# Fitting a helical minibinder to an Arm DNA-binding domain

The target is an Arm DNA-binding domain-containing protein from Pseudomonadota, or possibly just one domain of it.

Target sequence: MRLTDIAVKNAKPSEKPTKISDGKGLYLLVHPNGSKYWQAAYRFDGKQKVYSIGTYPAVSLAEARTSLLEMKSLLASGIDPLQQKRL

The site spans the target's strands (including L29, H31, S35, Y37, Q39, V50 and S52), its loops (K16, P17 and N33) and a helical stretch (L82 and K85). The binder has 90 residues and faces this surface with its second and third helices.

Starting binder: SEEMRELRRLVRQVRRAIERGDVRRAARVHEEAMDLYFQMYAEMERERERARRRGMSEEARRRFKRVERQLLRLIDRLDRYRPMIARLAQ

Here is the predicted structure of the unmutated complex.
Amino acid sequence: MRLTDIAVKNAKPSEKPTKISDGKGLYLLVHPNGSKYWQAAYRFDGKQKVYSIGTYPAVSLAEARTSLLEMKSLLASGIDPLQQKRL
Amino acid sequence: SEEMRELRRLVRQVRRAIERGDVRRAARVHEEAMDLYFQMYAEMERERERARRRGMSEEARRRFKRVERQLLRLIDRLDRYRPMIARLAQ
Repeated sequence: MRLTDIAVKNAKPSEKPTKISDGKGLYLLVHPNGSKYWQAAYRFDGKQKVYSIGTYPAVSLAEARTSLLEMKSLLASGIDPLQQKRL
Repeated sequence: SEEMRELRRLVRQVRRAIERGDVRRAARVHEEAMDLYFQMYAEMERERERARRRGMSEEARRRFKRVERQLLRLIDRLDRYRPMIARLAQ
């Protein structure tokens, strides 16, 4: 159901970018070149958007989960997390 | 497309900033390029899914594959730049 540190470490690339969900909109995107990205899907102003948290292993699973909560806090306040990231 | 031209421009700016040793600019433009890439890839996926539901022609399928290949080449380049920027920052 939720990812473990071992599952993240052992995730293997395939021919296409693949998403492995951690739940609550957080997922690990495994790029065919082997790079692993933490992302969160969300909706803002009626549009589906993607927030980039960072790259594994520089950003751990626990750190990604913390970042997700920060992003959701901005959403609850009516602030687009992607736009805030750029300020 | 206009977005593809912008993404390519950002990727070139990252390379040039690395060449000049401008670590702060390289990191900033790299992040901007990454954000644009993921937005473009997500939009392409949504467009492809809509086309699939309507009945996708072979021509449309090839067009989506071409765009996808272009995007994947650019993100691969950006991923190669990341460790180079990290080394400059040391």

None of these binders has been made or tested, so every structure and outcome here is computed. Each step makes one substitution in the parent, the best design so far.

## Helix 2 at the target's strands and helix

Step 1. Could you tell me whether Q39W improves the binder's predicted affinity?

Result: No, predicted affinity drops. The binder's Q39, on helix 2, rests against target L82. Tryptophan might seem a natural partner for leucine, but the complex can no longer be modelled with confidence. The big ring may simply not fit.

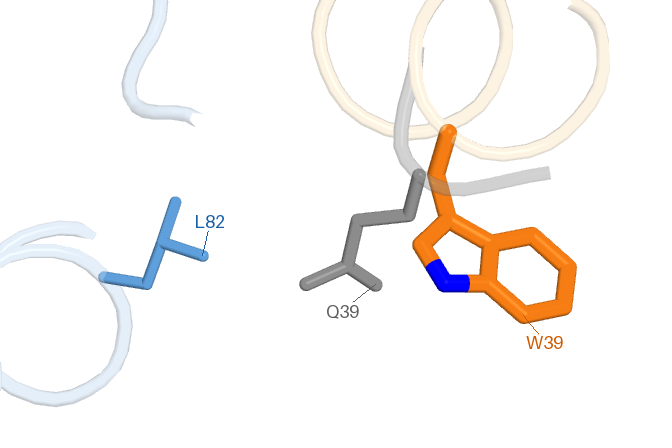
Q39W near target L82, with the old side chain gray, the new one orange and target residues blue. Here and below, any dashes link polar atoms that lie close in one sampled model; the text goes by what most predictions agree on, which may be fewer bonds.

Step 2. Would F38N make the binder better?

Result: Probably not; it looks worse. The binder's F38, also on helix 2, lies against L29, Y37 and Q39 on the target's strands. With asparagine, no reliable binding geometry emerges. A small polar amide is presumably a poor stand-in for a broad, nonpolar ring.

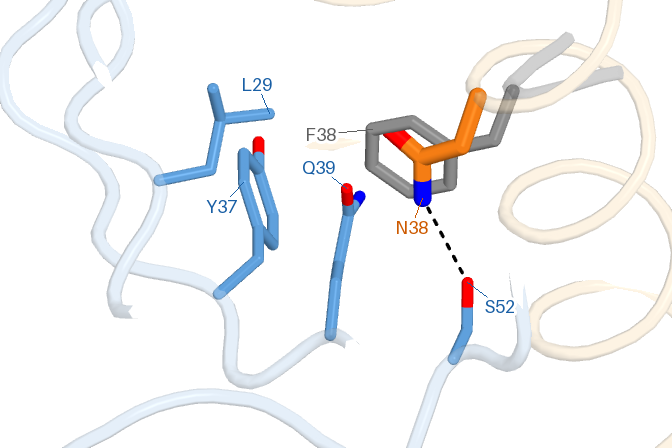
F38N with target L29, Y37, Q39 and S52.

## Positions on helices 3 and 1

Step 3. Is I75A bad news for predicted binding?

Result: No, it's very good news, with a large predicted gain. The binder's I75, on helix 3, presses against target H31, whereas alanine only grazes it. Binder L72 also leaves H31, but D79 gains a hydrogen bond to it, R82 gains one to target Y37, and F38 reaches target S52. Isoleucine may have been a wedge, keeping its neighbours from settling onto the target. I75A is carried forward in the new parent.

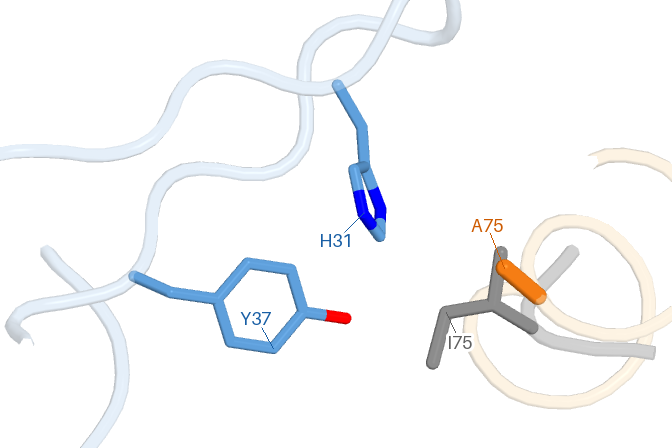
I75A with target H31 and Y37.

Step 4. Is I18V likely to strengthen binding?

Result: No, it's probably neutral. Binder position 18 is on helix 1, and neither residue makes lasting contact with the target. Trimming one carbon here seems to matter little.

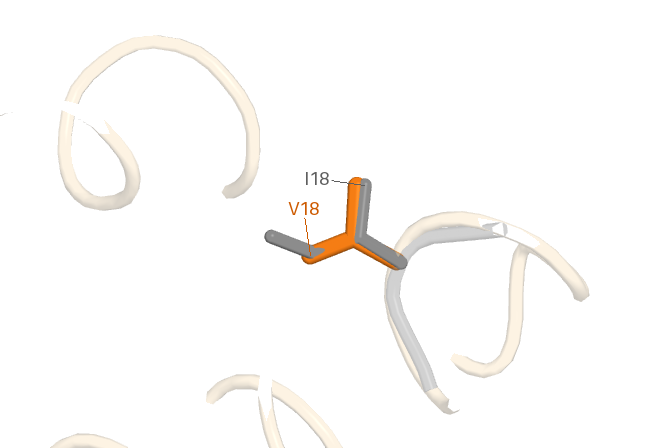
I18V, with no target residue close enough to draw.

## Helix 2, from the target's P17 to its K85

Step 5. If I introduce A42F, does predicted binding go down?

Result: Yes, it drops sharply. The binder's A42 just brushes target V50, while phenylalanine lies against target K19. Binder D35 gains a hydrogen bond to target S52, but the parent's bonds from binder Q39 to the target's V50 backbone and from D79 to target H31 disappear. The ring seems to win its contact by shifting the binder out of place.

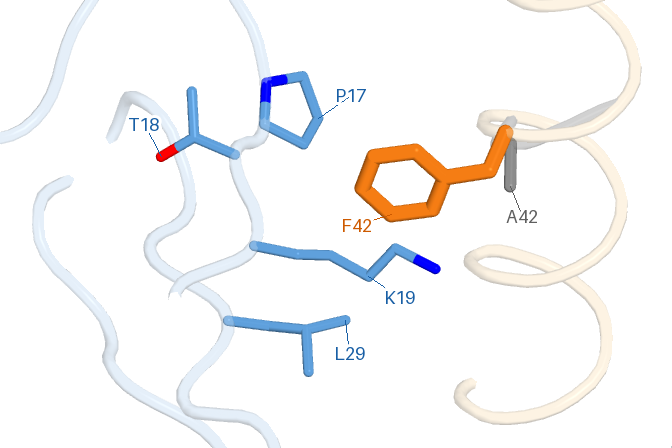
A42F with target P17, T18, K19 and L29, the old binder laid onto the new pose.

Step 6. Does Y41V improve the computed affinity?

Result: No, computed affinity falls a long way. The binder's Y41 sits against P17 in a target loop, and aromatic rings often pair well with proline. Valine leaves the binder's placement uncertain, plausibly because it is too short to supply that contact and less suited to a helix.

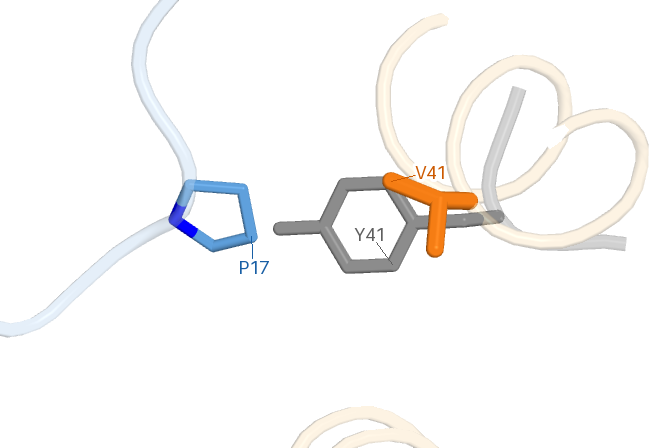
Y41V beside target P17.

Step 7. Would E31Y make for a better binder?

Result: Probably not; it looks unchanged. The binder's E31 lies along target K85 and forms a salt bridge with it. Tyrosine keeps the packing and offers a hydrogen bond instead, which appears to be an even trade. The parent keeps E31.

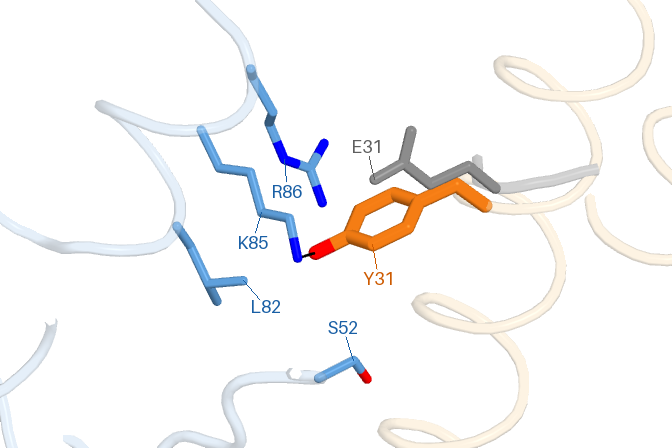
E31Y with target S52, L82, K85 and R86.

Step 8. May I ask whether E31K is bad news for binding?

Result: No, it's predicted to be neither good nor bad. The salt bridge and packing give way to a positive charge near target K85, yet the design holds up. Together with E31Y, this suggests the bridge contributes little, perhaps because flexible lysines can turn toward water.

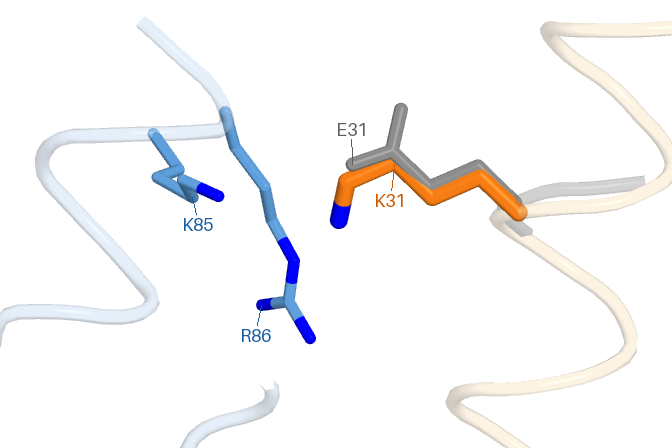
E31K near target K85 and R86.

## The polar end of helix 3

Step 9. Is R82V likely to tighten binding?

Result: No, it probably weakens it. The binder's R82 hydrogen-bonds to target S35 and Y37 and leans on T55, while valine holds on to nothing. Binder D76 and D79 also lose bonds to target N33 and S35, respectively, and F38 leaves target S52. Arginine's reach and hydrogen-bond donors seem to steady this polar patch.

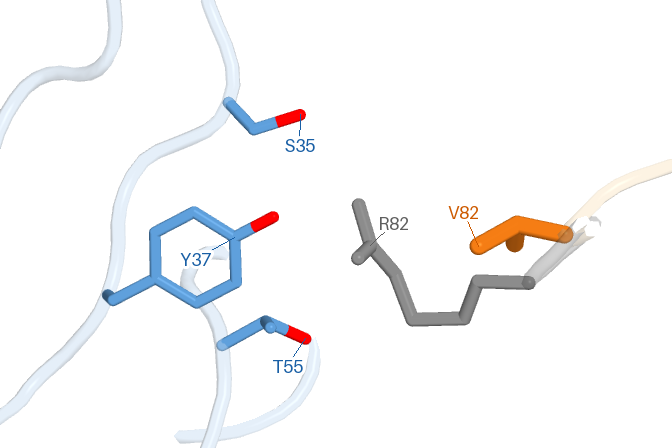
R82V with target S35, Y37 and T55.

Step 10. So if I introduce D79Y, does binding go down?

Result: No, it's expected to hold steady. The binder's D79 hydrogen-bonds to target H31, N33, S35 and Y37, and packs against N33 and Y37. Tyrosine retains only the packing with N33. Also lost are the bonds from binder D76 to target N33 and from R82 to target Y37, along with F38's contact with target S52. The contacts don't explain why this costs so little. D79 stays.

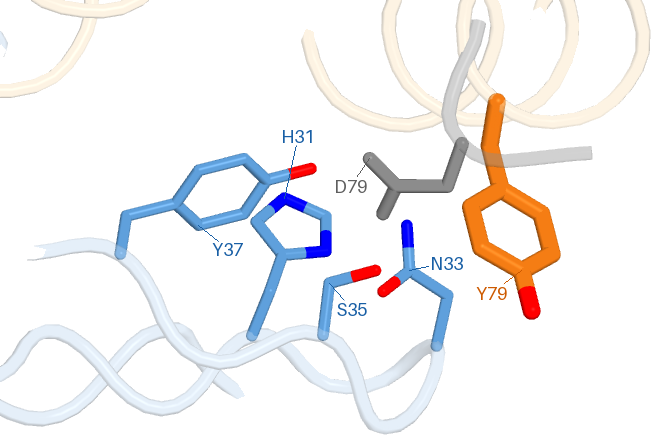
D79Y with target H31, N33, S35 and Y37.

## Along helices 2 and 3

Step 11. Could you tell me whether F38M raises predicted affinity?

Result: No, predicted affinity drops steeply. In this parent, F38 covers target L29, Y37, Q39 and S52. Methionine, like asparagine earlier, yields no trustworthy model of the complex. Since methionine is hydrophobic, the position seems to need more than a greasy side chain, probably the flat, rigid shape of a ring.

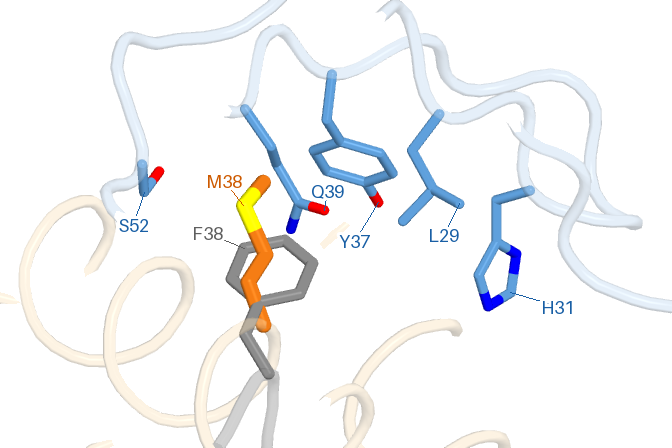
F38M with target L29, H31, Y37, Q39 and S52.

Step 12. Would E32K improve the binder?

Result: Probably not; it looks about the same. Neither residue at this helix 2 position engages the target consistently, which may be why reversing the charge is tolerated.

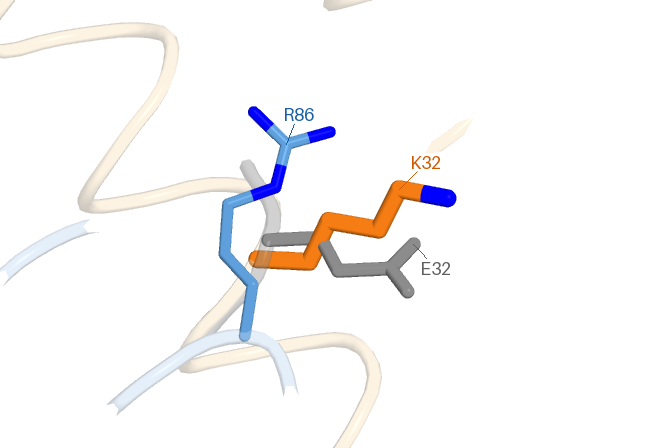
E32K near target R86.

Step 13. Is E68D bad news for modelled binding?

Result: Yes, it's very bad news in the model. The binder's E68, on helix 3, packs against target K16 and forms a salt bridge with it. Aspartate has the same charge but is one carbon shorter, and hardly reaches the lysine. Binder A75 moves against target H31, while D79 loses its bond to H31 and R82 leaves target T55. Length appears to matter here.

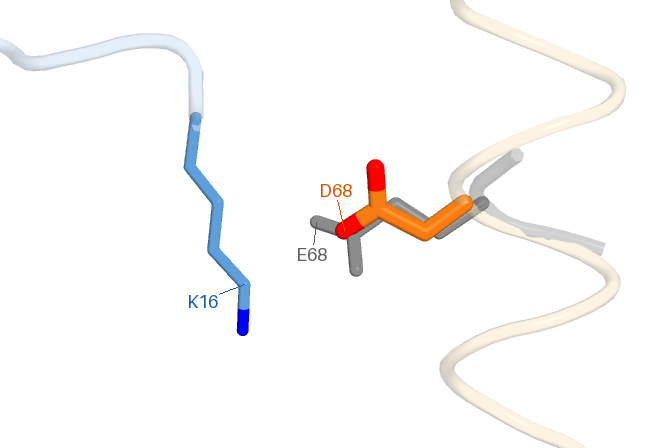
E68D beside target K16.

Step 14. Is M40L likely to strengthen binding?

Result: No, it probably weakens it, although neither residue at this helix 2 position has a stable target contact. Binder D35 gains a hydrogen bond to target S52, but F38 leaves S52, and D76 and D79 lose their bonds to target N33 and H31, respectively. Branched leucine may alter how the binder's helices sit together, though the contacts don't reveal a cause.

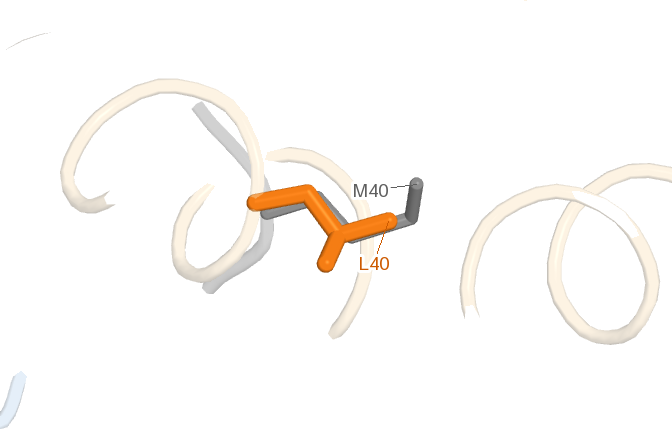
M40L, with no target residue near enough to show.

## The target's V50 strand

Step 15. If I introduce Q39N, does predicted binding go down?

Result: No, it goes up. The binder's Q39 hydrogen-bonds to the backbone of target V50. Asparagine keeps that bond and also packs against V50, even as binder D76 loses its bond to target N33 and R82 leaves target T55. The shorter amide plausibly fits more snugly, in keeping with the poor showing of tryptophan. Q39N joins I75A in the new parent.

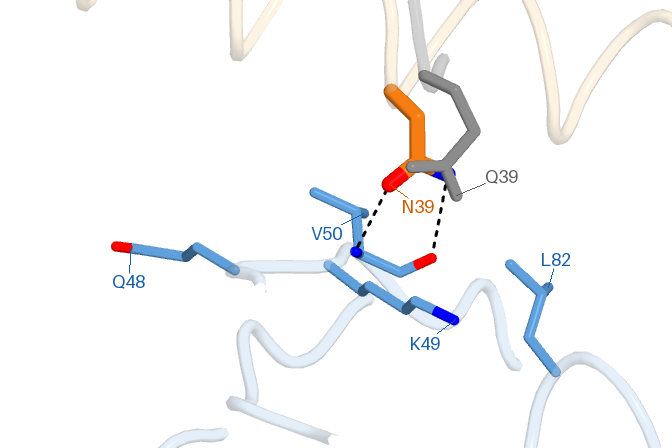
Q39N with target Q48, K49, V50 and L82.

Step 16. Does N39E improve the computed affinity?

Result: No, computed affinity falls sharply. Glutamate loses both the bond and the packing with target V50, and binder R46 comes away from target Q48. The return of the D76 and R82 contacts lost in the previous step doesn't compensate. Glutamate is about the size of glutamine, so chemistry is the likely problem: it brings a negative charge and lacks the amide's hydrogen-bond donor.

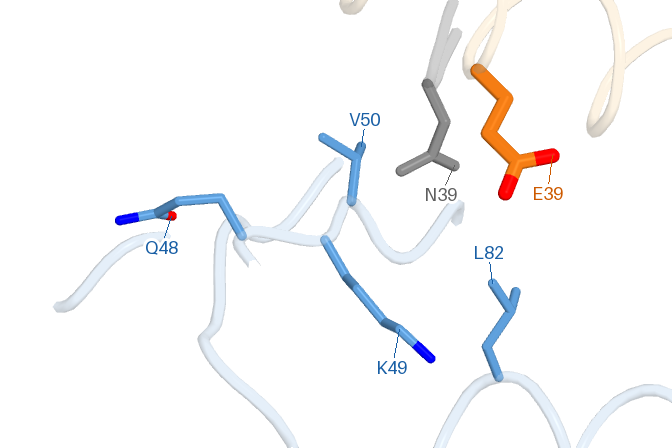
N39E with target Q48, K49, V50 and L82.

## The target's K16 and P17 loop

Step 17. Would Y41P make the binder better?

Result: Probably not; it looks far worse. Proline gives up tyrosine's contact with target P17. Binder R46 leaves target Q48, E68 stops packing against target K16, and R48 moves away from that lysine. As with valine, the missing aromatic ring is a likely cause, and proline may also distort helix 2.

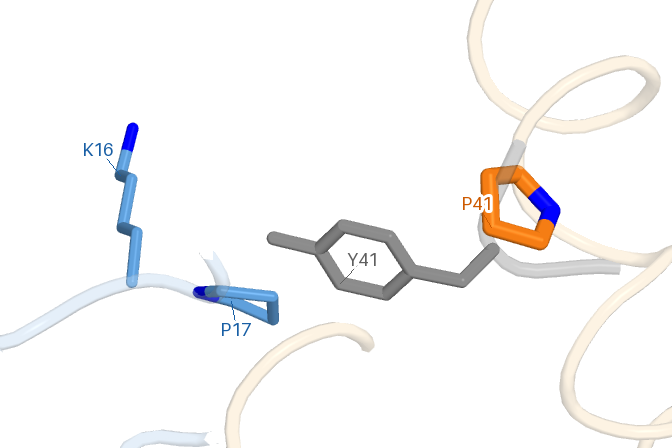
Y41P with target K16 and P17.

Step 18. Is R48Q bad news for predicted binding?

Result: No, neither good nor bad is predicted. The binder's R48, on helix 2, holds a positive charge close to target K16. Glutamine removes that pairing but finds no partner, and binder E68 loses its packing against K16. The effects may cancel, or the repulsion may be mild to begin with. R48 stays.

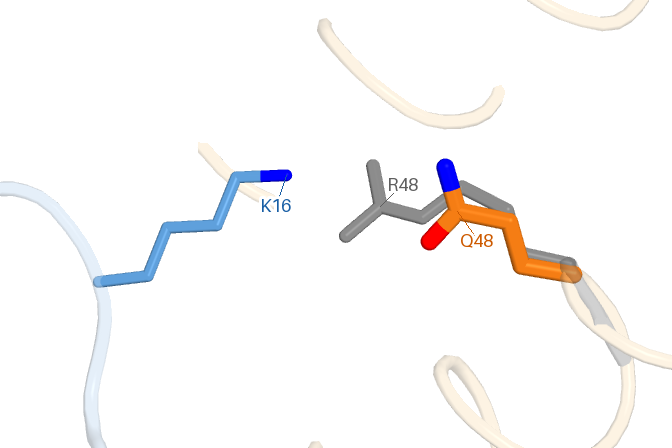
R48Q near target K16.

## What the predictions favor

The best design overall carries I75A+Q39N. It is predicted to bind far better than the starting design, and its interface is modelled with confidence.

Final binder: SEEMRELRRLVRQVRRAIERGDVRRAARVHEEAMDLYFNMYAEMERERERARRRGMSEEARRRFKRVERQLLRLADRLDRYRPMIARLAQ

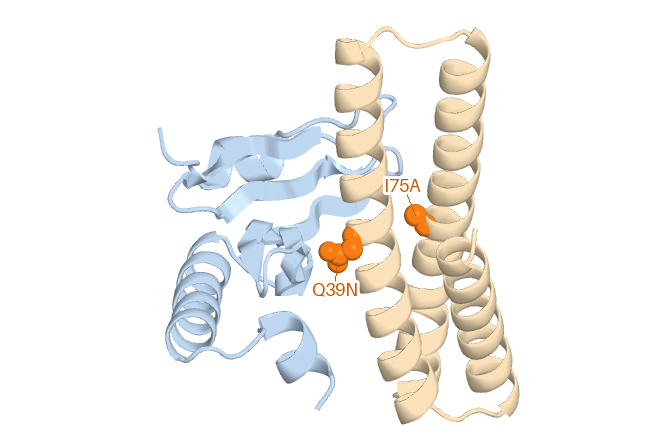
The final complex, with the target pale blue, the binder pale orange and the side chains that differ from the start as orange spheres.

On helix 2, the predictions favor aromatic rings at binder positions 38 and 41: phenylalanine over target L29, Y37 and Q39, and tyrosine against target P17. At position 39 they favor a short, neutral amide that can bond to the target's V50 backbone.

On helix 3, they favor a small residue at 75, opposite target H31, and side chains with reach on either side: glutamate at 68 for target K16 and arginine at 82 for target Y37. Binder positions 18, 31, 32, 48 and 79 tolerate the substitutions tried, even where salt bridges or hydrogen bonds are lost.

The changes to avoid, on these predictions, are removing either aromatic ring, shortening the side chain at 68 or 82, putting tryptophan or glutamate at 39, and adding bulk at 42. Methionine is also preferred to leucine at 40, despite having no lasting contact with the target.